# Designing a nanobody against YdeB, one trial at a time

A phenylalanine on a helix is the most distinctive residue of the site studied here: a greasy aromatic ring with a lysine right beside it. It belongs to the target, YdeB, a putative transcription factor from Clostridium saccharobutylicum, and the binder is a nanobody. All structures and outcomes below are computed by a prediction model; no assay has measured any of them.

Target, YdeB: MFSIGDKVVYPMQGIGIVEKIEDKVFSGKNKEYIIIKIFSNNLEIMIPSDKISNSNLRMISDNSTLDDILSSLNNMNNNSESLSSKERYQYNANKFKSGSLKDSAEVVYDLMLMNKEKALNTSEKQLYNIAHKFLVDEVSLIKDITESEATNFLHLDLN
Starting nanobody: DVQLVESGGGLVQAGGSLRLSCAASGFTISNYNMYWGRQAPGKGREWVSGILQEPDVTAYASSVKGRFTISRDNAKNTLYLQMNNLKPEDTALYYCVKLRSLVIASNDADDYNAYWGQGTQVTVSS

Predicted starting complex, target first:
Amino acid sequence: MFSIGDKVVYPMQGIGIVEKIEDKVFSGKNKEYIIIKIFSNNLEIMIPSDKISNSNLRMISDNSTLDDILSSLNNMNNNSESLSSKERYQYNANKFKSGSLKDSAEVVYDLMLMNKEKALNTSEKQLYNIAHKFLVDEVSLIKDITESEATNFLHLDLN
Amino acid sequence: DVQLVESGGGLVQAGGSLRLSCAASGFTISNYNMYWGRQAPGKGREWVSGILQEPDVTAYASSVKGRFTISRDNAKNTLYLQMNNLKPEDTALYYCVKLRSLVIASNDADDYNAYWGQGTQVTVSS
């Protein structure tokens, strides 16, 4: 389903591009691999083609999907408010694992709200930083704007 | 108690090969993201190659792609790094890392989220 040149999101690892689709020989067997270059760190991730569905690898979203997601944040019920700090962290960390744009946006939003009530601890800040970075990167690509412009557009900073 | 013990380093001529091992105890290796890092004398730590919890999904720094292969043997609870076509710039202390972090390819797992081995020295002569 993916082609060379497709801009993709690998859950938890970042935004990248399908660089190659190639066969590798494994003990006399040919196995097709998709090679993704992650923009932020230039790492190459190699995924067996038959394992793609387990990875939640996806194309970057379109504008209408992004706009719908961001509009829904204003109406989001914060189901995590009743959780202890440790439980709320785990809830958001598990949610981030899905790799969906909606879940990532909701995680960033929830962590921002948590920070307004009480400064985030080290683990929470780390989760916020990576989730926010990936969200900014995807928005930047969707809207063809700079990272700074995407950050300002989202208005999900901890300050 | 979590322990990571690297072995297989040594002196090798350029173009040669080495296979590093990281024997893990105190945890099941397949349940965690893990990576090999290296540190050359007088330089910062460099991320080299990682393996995700998901089988057969691996990642490589551009400097080693095509030359290095990461793998694990779950029965032996051991992580491997096969290093081929070695170059003098590959000279470094190599160490394996158990991550608690969701991200395999972060700039560096800080001590809060990671356990580190002591490392094995690889020296590549020209």

Both chains are numbered sequentially, so nanobody positions do not follow an antibody scheme. The phenylalanine is target Phe96. Around it lie Met12, Ala93, Lys97, Leu127 and Ile130, and further off runs a strand from Glu44 to Pro48. In the starting model, the nanobody's third loop (CDR3) faces the helices and its second loop (CDR2) lies along the strand. Each trial alters the best design so far, and its swaps are kept only if the prediction improves.

Trial 1. Problem: V57N/L102V puts a polar side chain in CDR2 and trims a greasy one in CDR3. Can the interface take both? Solution: The predicted effect is strongly negative, and the best design so far stays as it is. Before the swaps, binder Val57 rests against target Ile47, while Leu102 covers Met12, Ala93, Phe96 and Lys97 and its backbone hydrogen-bonds to Gln13. Afterwards the model finds no reliable placement. Polar Asn probably suits Ile47 poorly, but the pair cannot be separated.

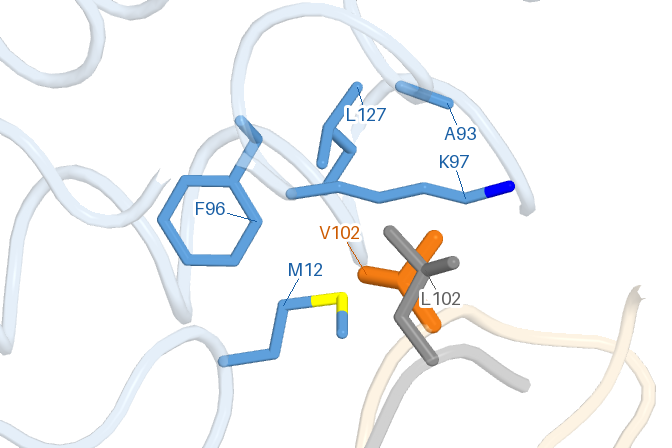
Close-up of L102V, old side chain gray and new one orange, with target Met12, Ala93, Phe96, Lys97 and Leu127 in blue. Throughout, dashed lines are the polar contacts of just the one model drawn; the text goes by what most predictions agree on, which may be fewer bonds.

Trial 2. Problem: Y112F removes a single hydroxyl group near the end of CDR3. Does so small a change matter? Solution: The modelled interaction gets much weaker, and the swap is dropped. Tyr112 only grazes target Ser123 beforehand, and with Phe112 the binder no longer settles dependably. Such a slight contact does not explain so large a loss.

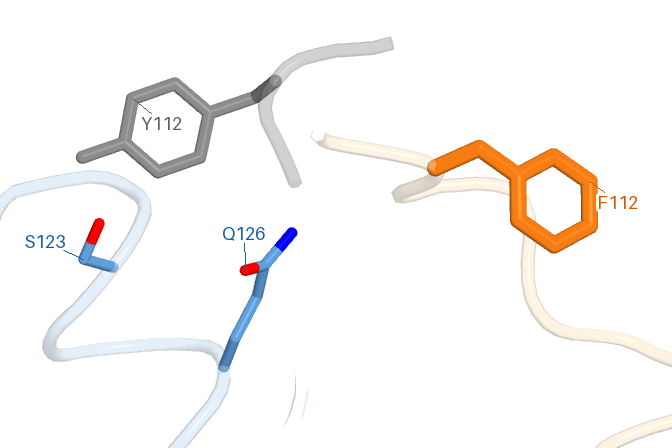
Close-up of Y112F, the variant laid onto the earlier design's pose, near target Ser123 and Gln126.

Trial 3. Problem: V57I/Y112F/N113L makes three positions greasier, one in CDR2 and two in CDR3. Is more grease better? Solution: No; the predicted effect is strongly negative and the best design so far is unchanged. Val57 starts against target Ile47, Tyr112 lies lightly by Ser123, and Asn113 has no lasting contact. All three lose any trustworthy placement. Y112F alone already does this much harm, so the trial says little about Ile57 or Leu113.

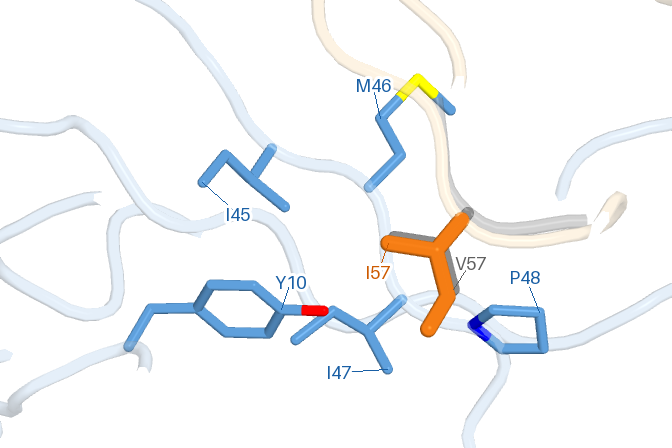
Close-up of V57I, with target Tyr10, Ile45, Met46, Ile47 and Pro48.

Trial 4. Problem: D56L trades a negative charge in CDR2 for a bulky greasy side chain. What follows? Solution: The modelled interaction gets much weaker, so Asp56 remains. It forms a salt bridge with target Lys31 and touches Pro48; Leu56 has no dependable pose. A large greasy side chain is probably a poor match for a spot beside a lysine.

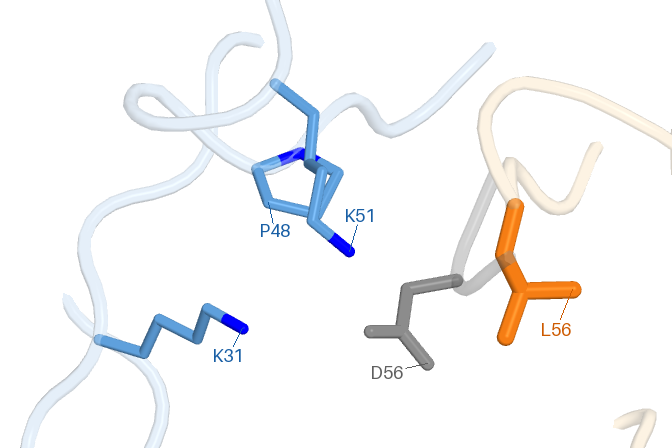
Close-up of D56L, the variant laid onto the earlier design's pose, with target Lys31, Pro48 and Lys51.

Trial 5. Problem: D110Q keeps a polar side chain in CDR3 but removes its charge. Is polarity enough? Solution: The predicted effect is plainly negative, and the swap is not kept. Asp110 sits at the fringe of target Gln126, and Gln110 keeps no steady contact at all. Neighbouring Tyr112 now leans on Gln126, yet this does not rescue the design. The contacts are too faint to account for the loss.

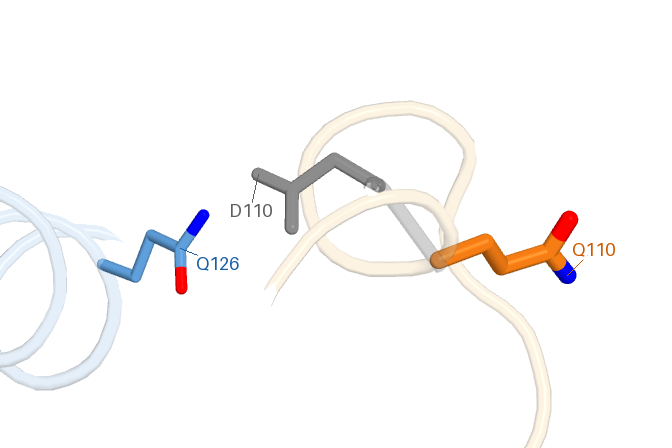
Close-up of D110Q beside target Gln126.

Trial 6. Problem: A105V adds a little greasy bulk in CDR3. Is there room for it? Solution: The modelled interaction gets much weaker, and Ala105 stays. This small residue lies against target Leu43, a greasy partner that Val should also like, yet the variant has no reliable pose. Size, rather than polarity, is the likelier obstacle.

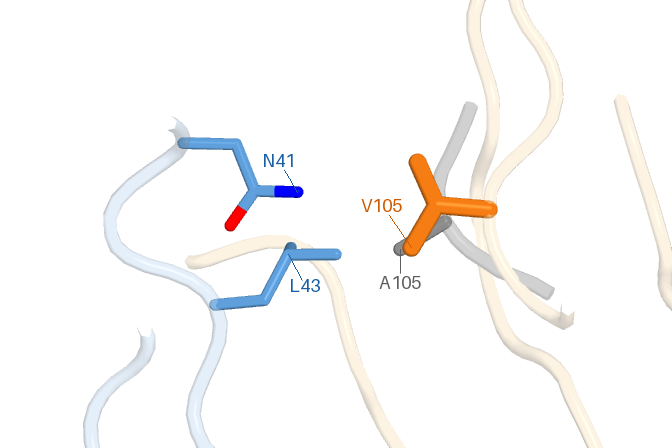
Close-up of A105V, with target Asn41 and Leu43.

Trial 7. Problem: P55E replaces a rigid, uncharged residue in CDR2 with a negative one. Does the site welcome the charge? Solution: The predicted effect is positive, and Glu55 joins the best design so far. Both Pro55 and Glu55 come only lightly near target Lys51, but Glu carries the opposite charge, which plausibly helps. Elsewhere, Tyr112 gains Thr122, while binder Lys65 loses its salt bridge with target Glu19.

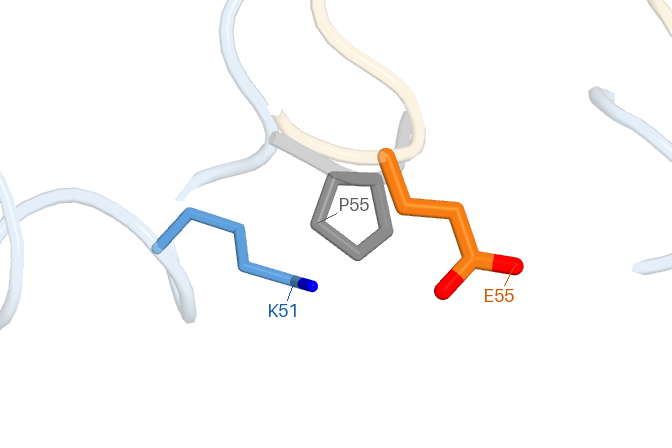
Close-up of P55E near target Lys51.

Trial 8. Problem: D56G, now made beside Glu55, strips position 56 of its side chain. Can a residue do better with less? Solution: The modelled interaction gets stronger, and Gly56 is carried forward. The salt bridge with target Lys31 is gone, and Gly56 merely brushes Met46 and Pro48. In exchange, binder Leu52 reaches Gln13 and Glu55 lies against Lys51. Perhaps the small glycine lets its neighbours settle closer.

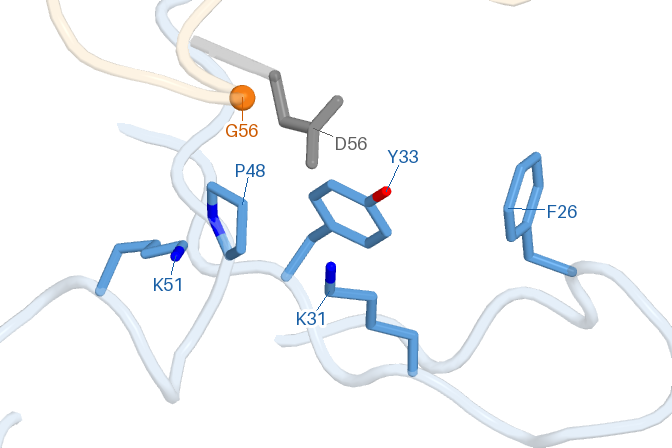
Close-up of D56G, with target Phe26, Lys31, Tyr33, Pro48 and Lys51.

Trial 9. Problem: R100L/L102S moves grease within CDR3, adding it at 100 and removing it at 102. Does the exchange pay? Solution: The predicted effect is close to neutral, and the swaps are not adopted. Position 100 has no steady contact either way. Leu102 had covered target Met12, Phe96 and Lys97; Ser102 keeps only the backbone hydrogen bond to Gln13. Val103 picks up Met12 and Phe134, and the backbone of Ile104 turns from Gln13 to Asn41, while Lys65 loses its packing with Glu44 and Met46. These shifts may roughly cancel.

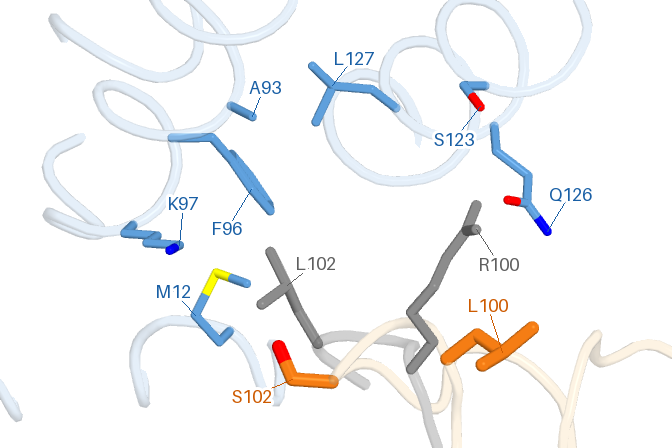
Close-up of R100L/L102S, with target Met12, Ala93, Phe96, Lys97, Ser123, Gln126 and Leu127.

Trial 10. Problem: R100L/L102I keeps position 102 greasy but changes its shape. Is that any different? Solution: Hardly; the prediction barely moves, and the best design so far is retained. Leu100 is again without steady contact. Ile102 gives up Met12, Lys97 and the bond to Gln13, keeps Phe96, and adds Leu127 and Ile130. Glu54 gains Tyr10, and Ala59 takes over Leu43 from Ala105, while Ile104 loses its backbone bond to Gln13. One set of greasy contacts seems to stand in for another.

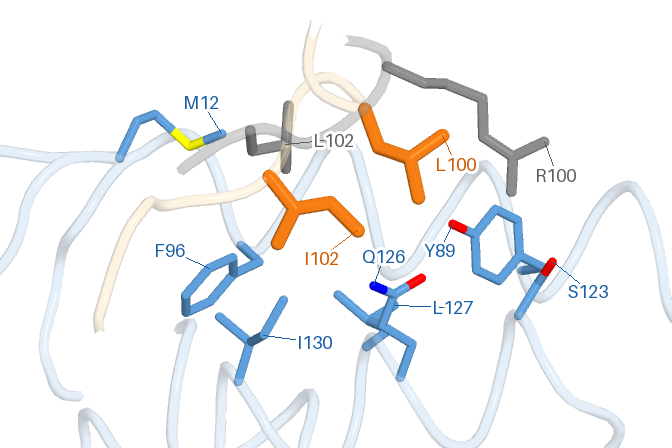
Close-up of R100L/L102I, with target Met12, Tyr89, Phe96, Ser123, Gln126, Leu127 and Ile130.

Trial 11. Problem: V57R/V103I places a long positive side chain in CDR2 and a slightly larger greasy one in CDR3. Will the site accept them? Solution: The predicted effect is strongly negative, and neither swap is kept. Val57 nestles between target Tyr10 and Ile47, and Val103 meets Ile130; both replacements lose any dependable placement. A charge suits Ile47 poorly, which makes Arg57 a suspect, though the pair hides each swap's share.

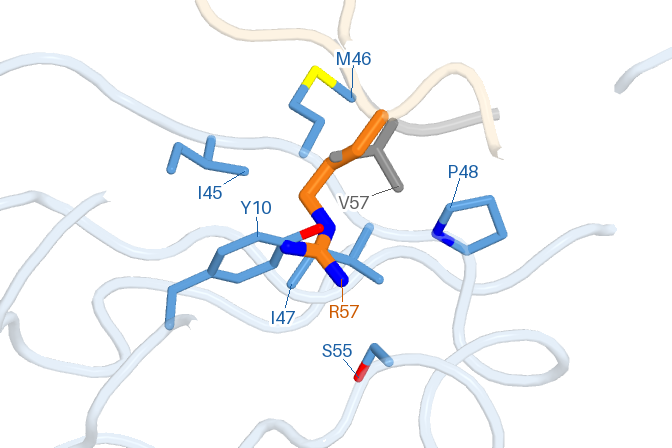
Close-up of V57R, the variant laid onto the earlier design's pose, with target Tyr10, Ile45, Met46, Ile47, Pro48 and Ser55.

Trial 12. Problem: N33D/E54L/S106T touches all three loops, adding a charge in CDR1, removing one in CDR2 and adding a methyl group in CDR3. What is the net result? Solution: The modelled interaction gets stronger, and all three swaps are carried forward. Asp33 hydrogen-bonds to target Gln13, which Asn33 only skimmed. Leu54 leaves the edge of Tyr10 and Met12 for Asn54 and Ser55, and Thr106 comes lightly near Ser40 and Asn41. Tyr35 also gains Gln13 and Leu43, and Leu52 gains Ile45. Against this, Glu55 loses its salt bridge with Lys51, and Lys65 its packing with Glu44. The new hydrogen bonds may help, but no single swap can claim the credit.

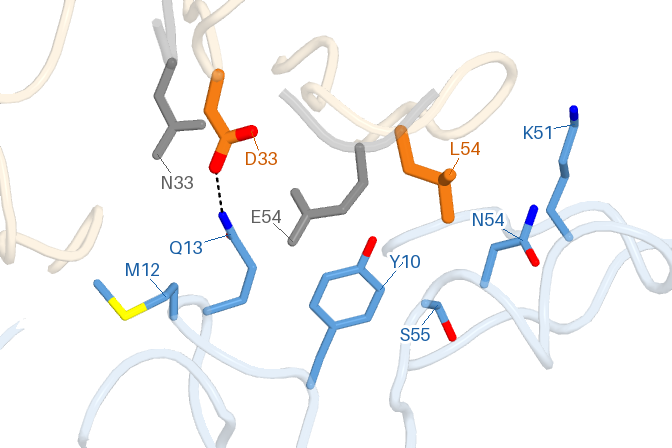
Close-up of N33D/E54L, with target Tyr10, Met12, Gln13, Lys51, Asn54 and Ser55.

Trial 13. Problem: E55P puts the original proline back in CDR2. Does the newer background still need Glu? Solution: It appears so: the predicted effect is plainly negative, and Glu55 stays. Either residue only skirts target Lys51, but proline lacks the opposite charge, a likely part of the loss. Leu102 also lets go of Phe96 and Leu127.

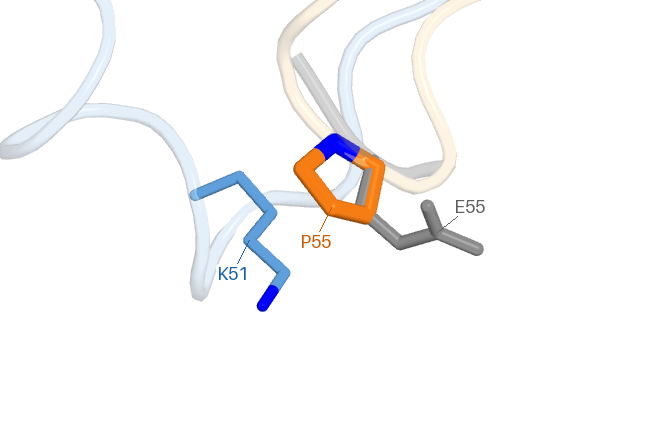
Close-up of E55P near target Lys51.

Trial 14. Problem: L102F/A109L enlarges two greasy side chains in CDR3, one of them to an aromatic ring. Is there space to fill? Solution: The predicted effect is positive, and both swaps enter the best design so far. Leu102 had touched target Phe96, Lys97 and Leu127. Phe102 covers these and adds Met12, Ala93, Gln126 and Ile130, with a backbone hydrogen bond to Gln126. Position 109 has no steady contact before or after. The larger ring's wider cover is the likelier reason, although Leu109 is not tested alone.

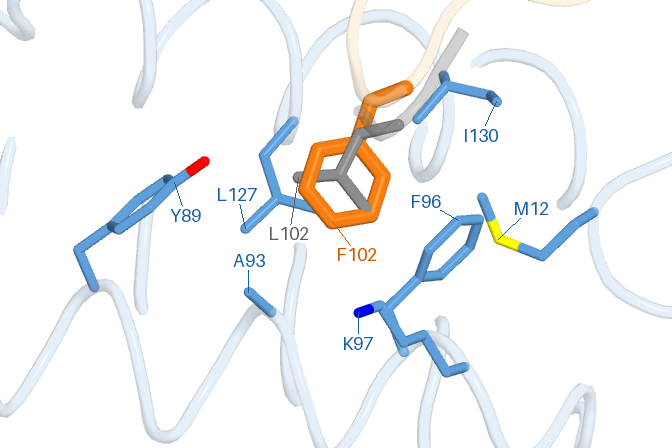
Close-up of L102F, with target Met12, Tyr89, Ala93, Phe96, Lys97, Leu127 and Ile130.

Trial 15. Problem: T106L exchanges a polar CDR3 side chain for a greasy one. Does grease help here? Solution: The modelled interaction gets plainly weaker, and Thr106 is kept. Its light contact with target Ser40 and Asn41 disappears, as does the backbone pairing between binder Asn107 and Ser40. A greasy side chain probably suits this polar stretch less well.

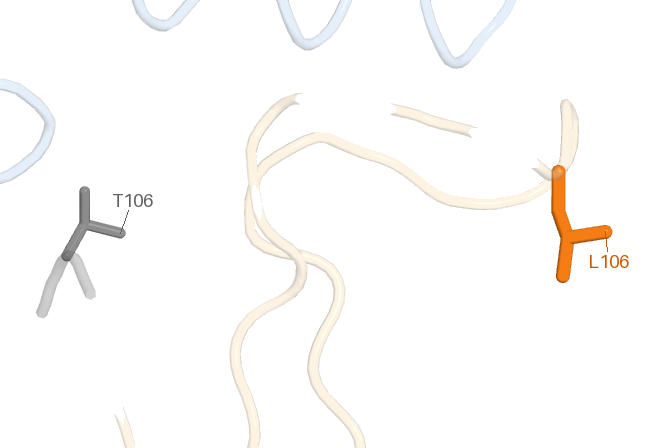
Close-up of T106L, the old binder laid onto the new pose, with no target residue close enough to be drawn.

The overall best is therefore the design from trial 14, carrying N33D, E54L, P55E, D56G, L102F, S106T and A109L. Its predicted binding is far better than the starting nanobody's, and its modelled interface is confident.

Final nanobody: DVQLVESGGGLVQAGGSLRLSCAASGFTISNYDMYWGRQAPGKGREWVSGILQLEGVTAYASSVKGRFTISRDNAKNTLYLQMNNLKPEDTALYYCVKLRSFVIATNDLDDYNAYWGQGTQVTVSS

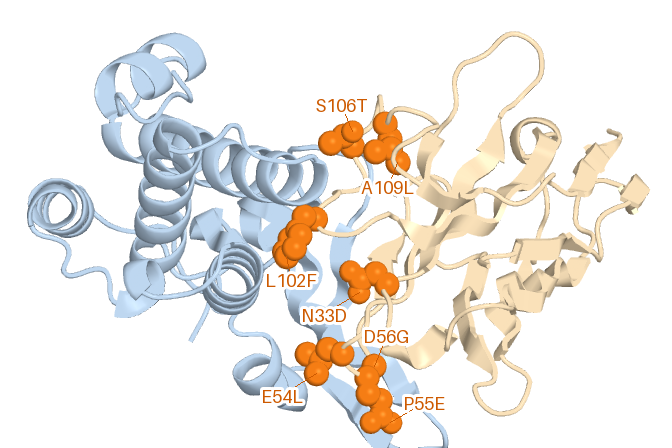
The whole final complex, target pale blue and nanobody pale orange, with the side chains that differ from the start as orange spheres.

What does this target want from a binder? Around Phe96, the predictions favor a large greasy side chain at 102, with Phe the best seen, though it arrived together with Leu109. Along the strand, they favor Val57 against Tyr10 and Ile47; Asn, Ile and Arg all fared badly there, but never alone. In the final model, Thr58 and Tyr60 pair backbone to backbone with Met46 and Glu44, and Lys65 forms salt bridges with Glu22 and Glu44.

Near Lys51, a negative residue at 55 is the best-supported choice, since Glu beat Pro in both directions. Next to it, Gly56 is favored over Asp, and Leu is to be avoided. Position 105 should stay small, and 106 polar. Asp33 and Leu54 look useful for reaching Gln13 and the Asn54-Ser55 stretch, but they were only tested together with Thr106. Tyr112 and Asp110 are best left alone, even though their contacts do not show why.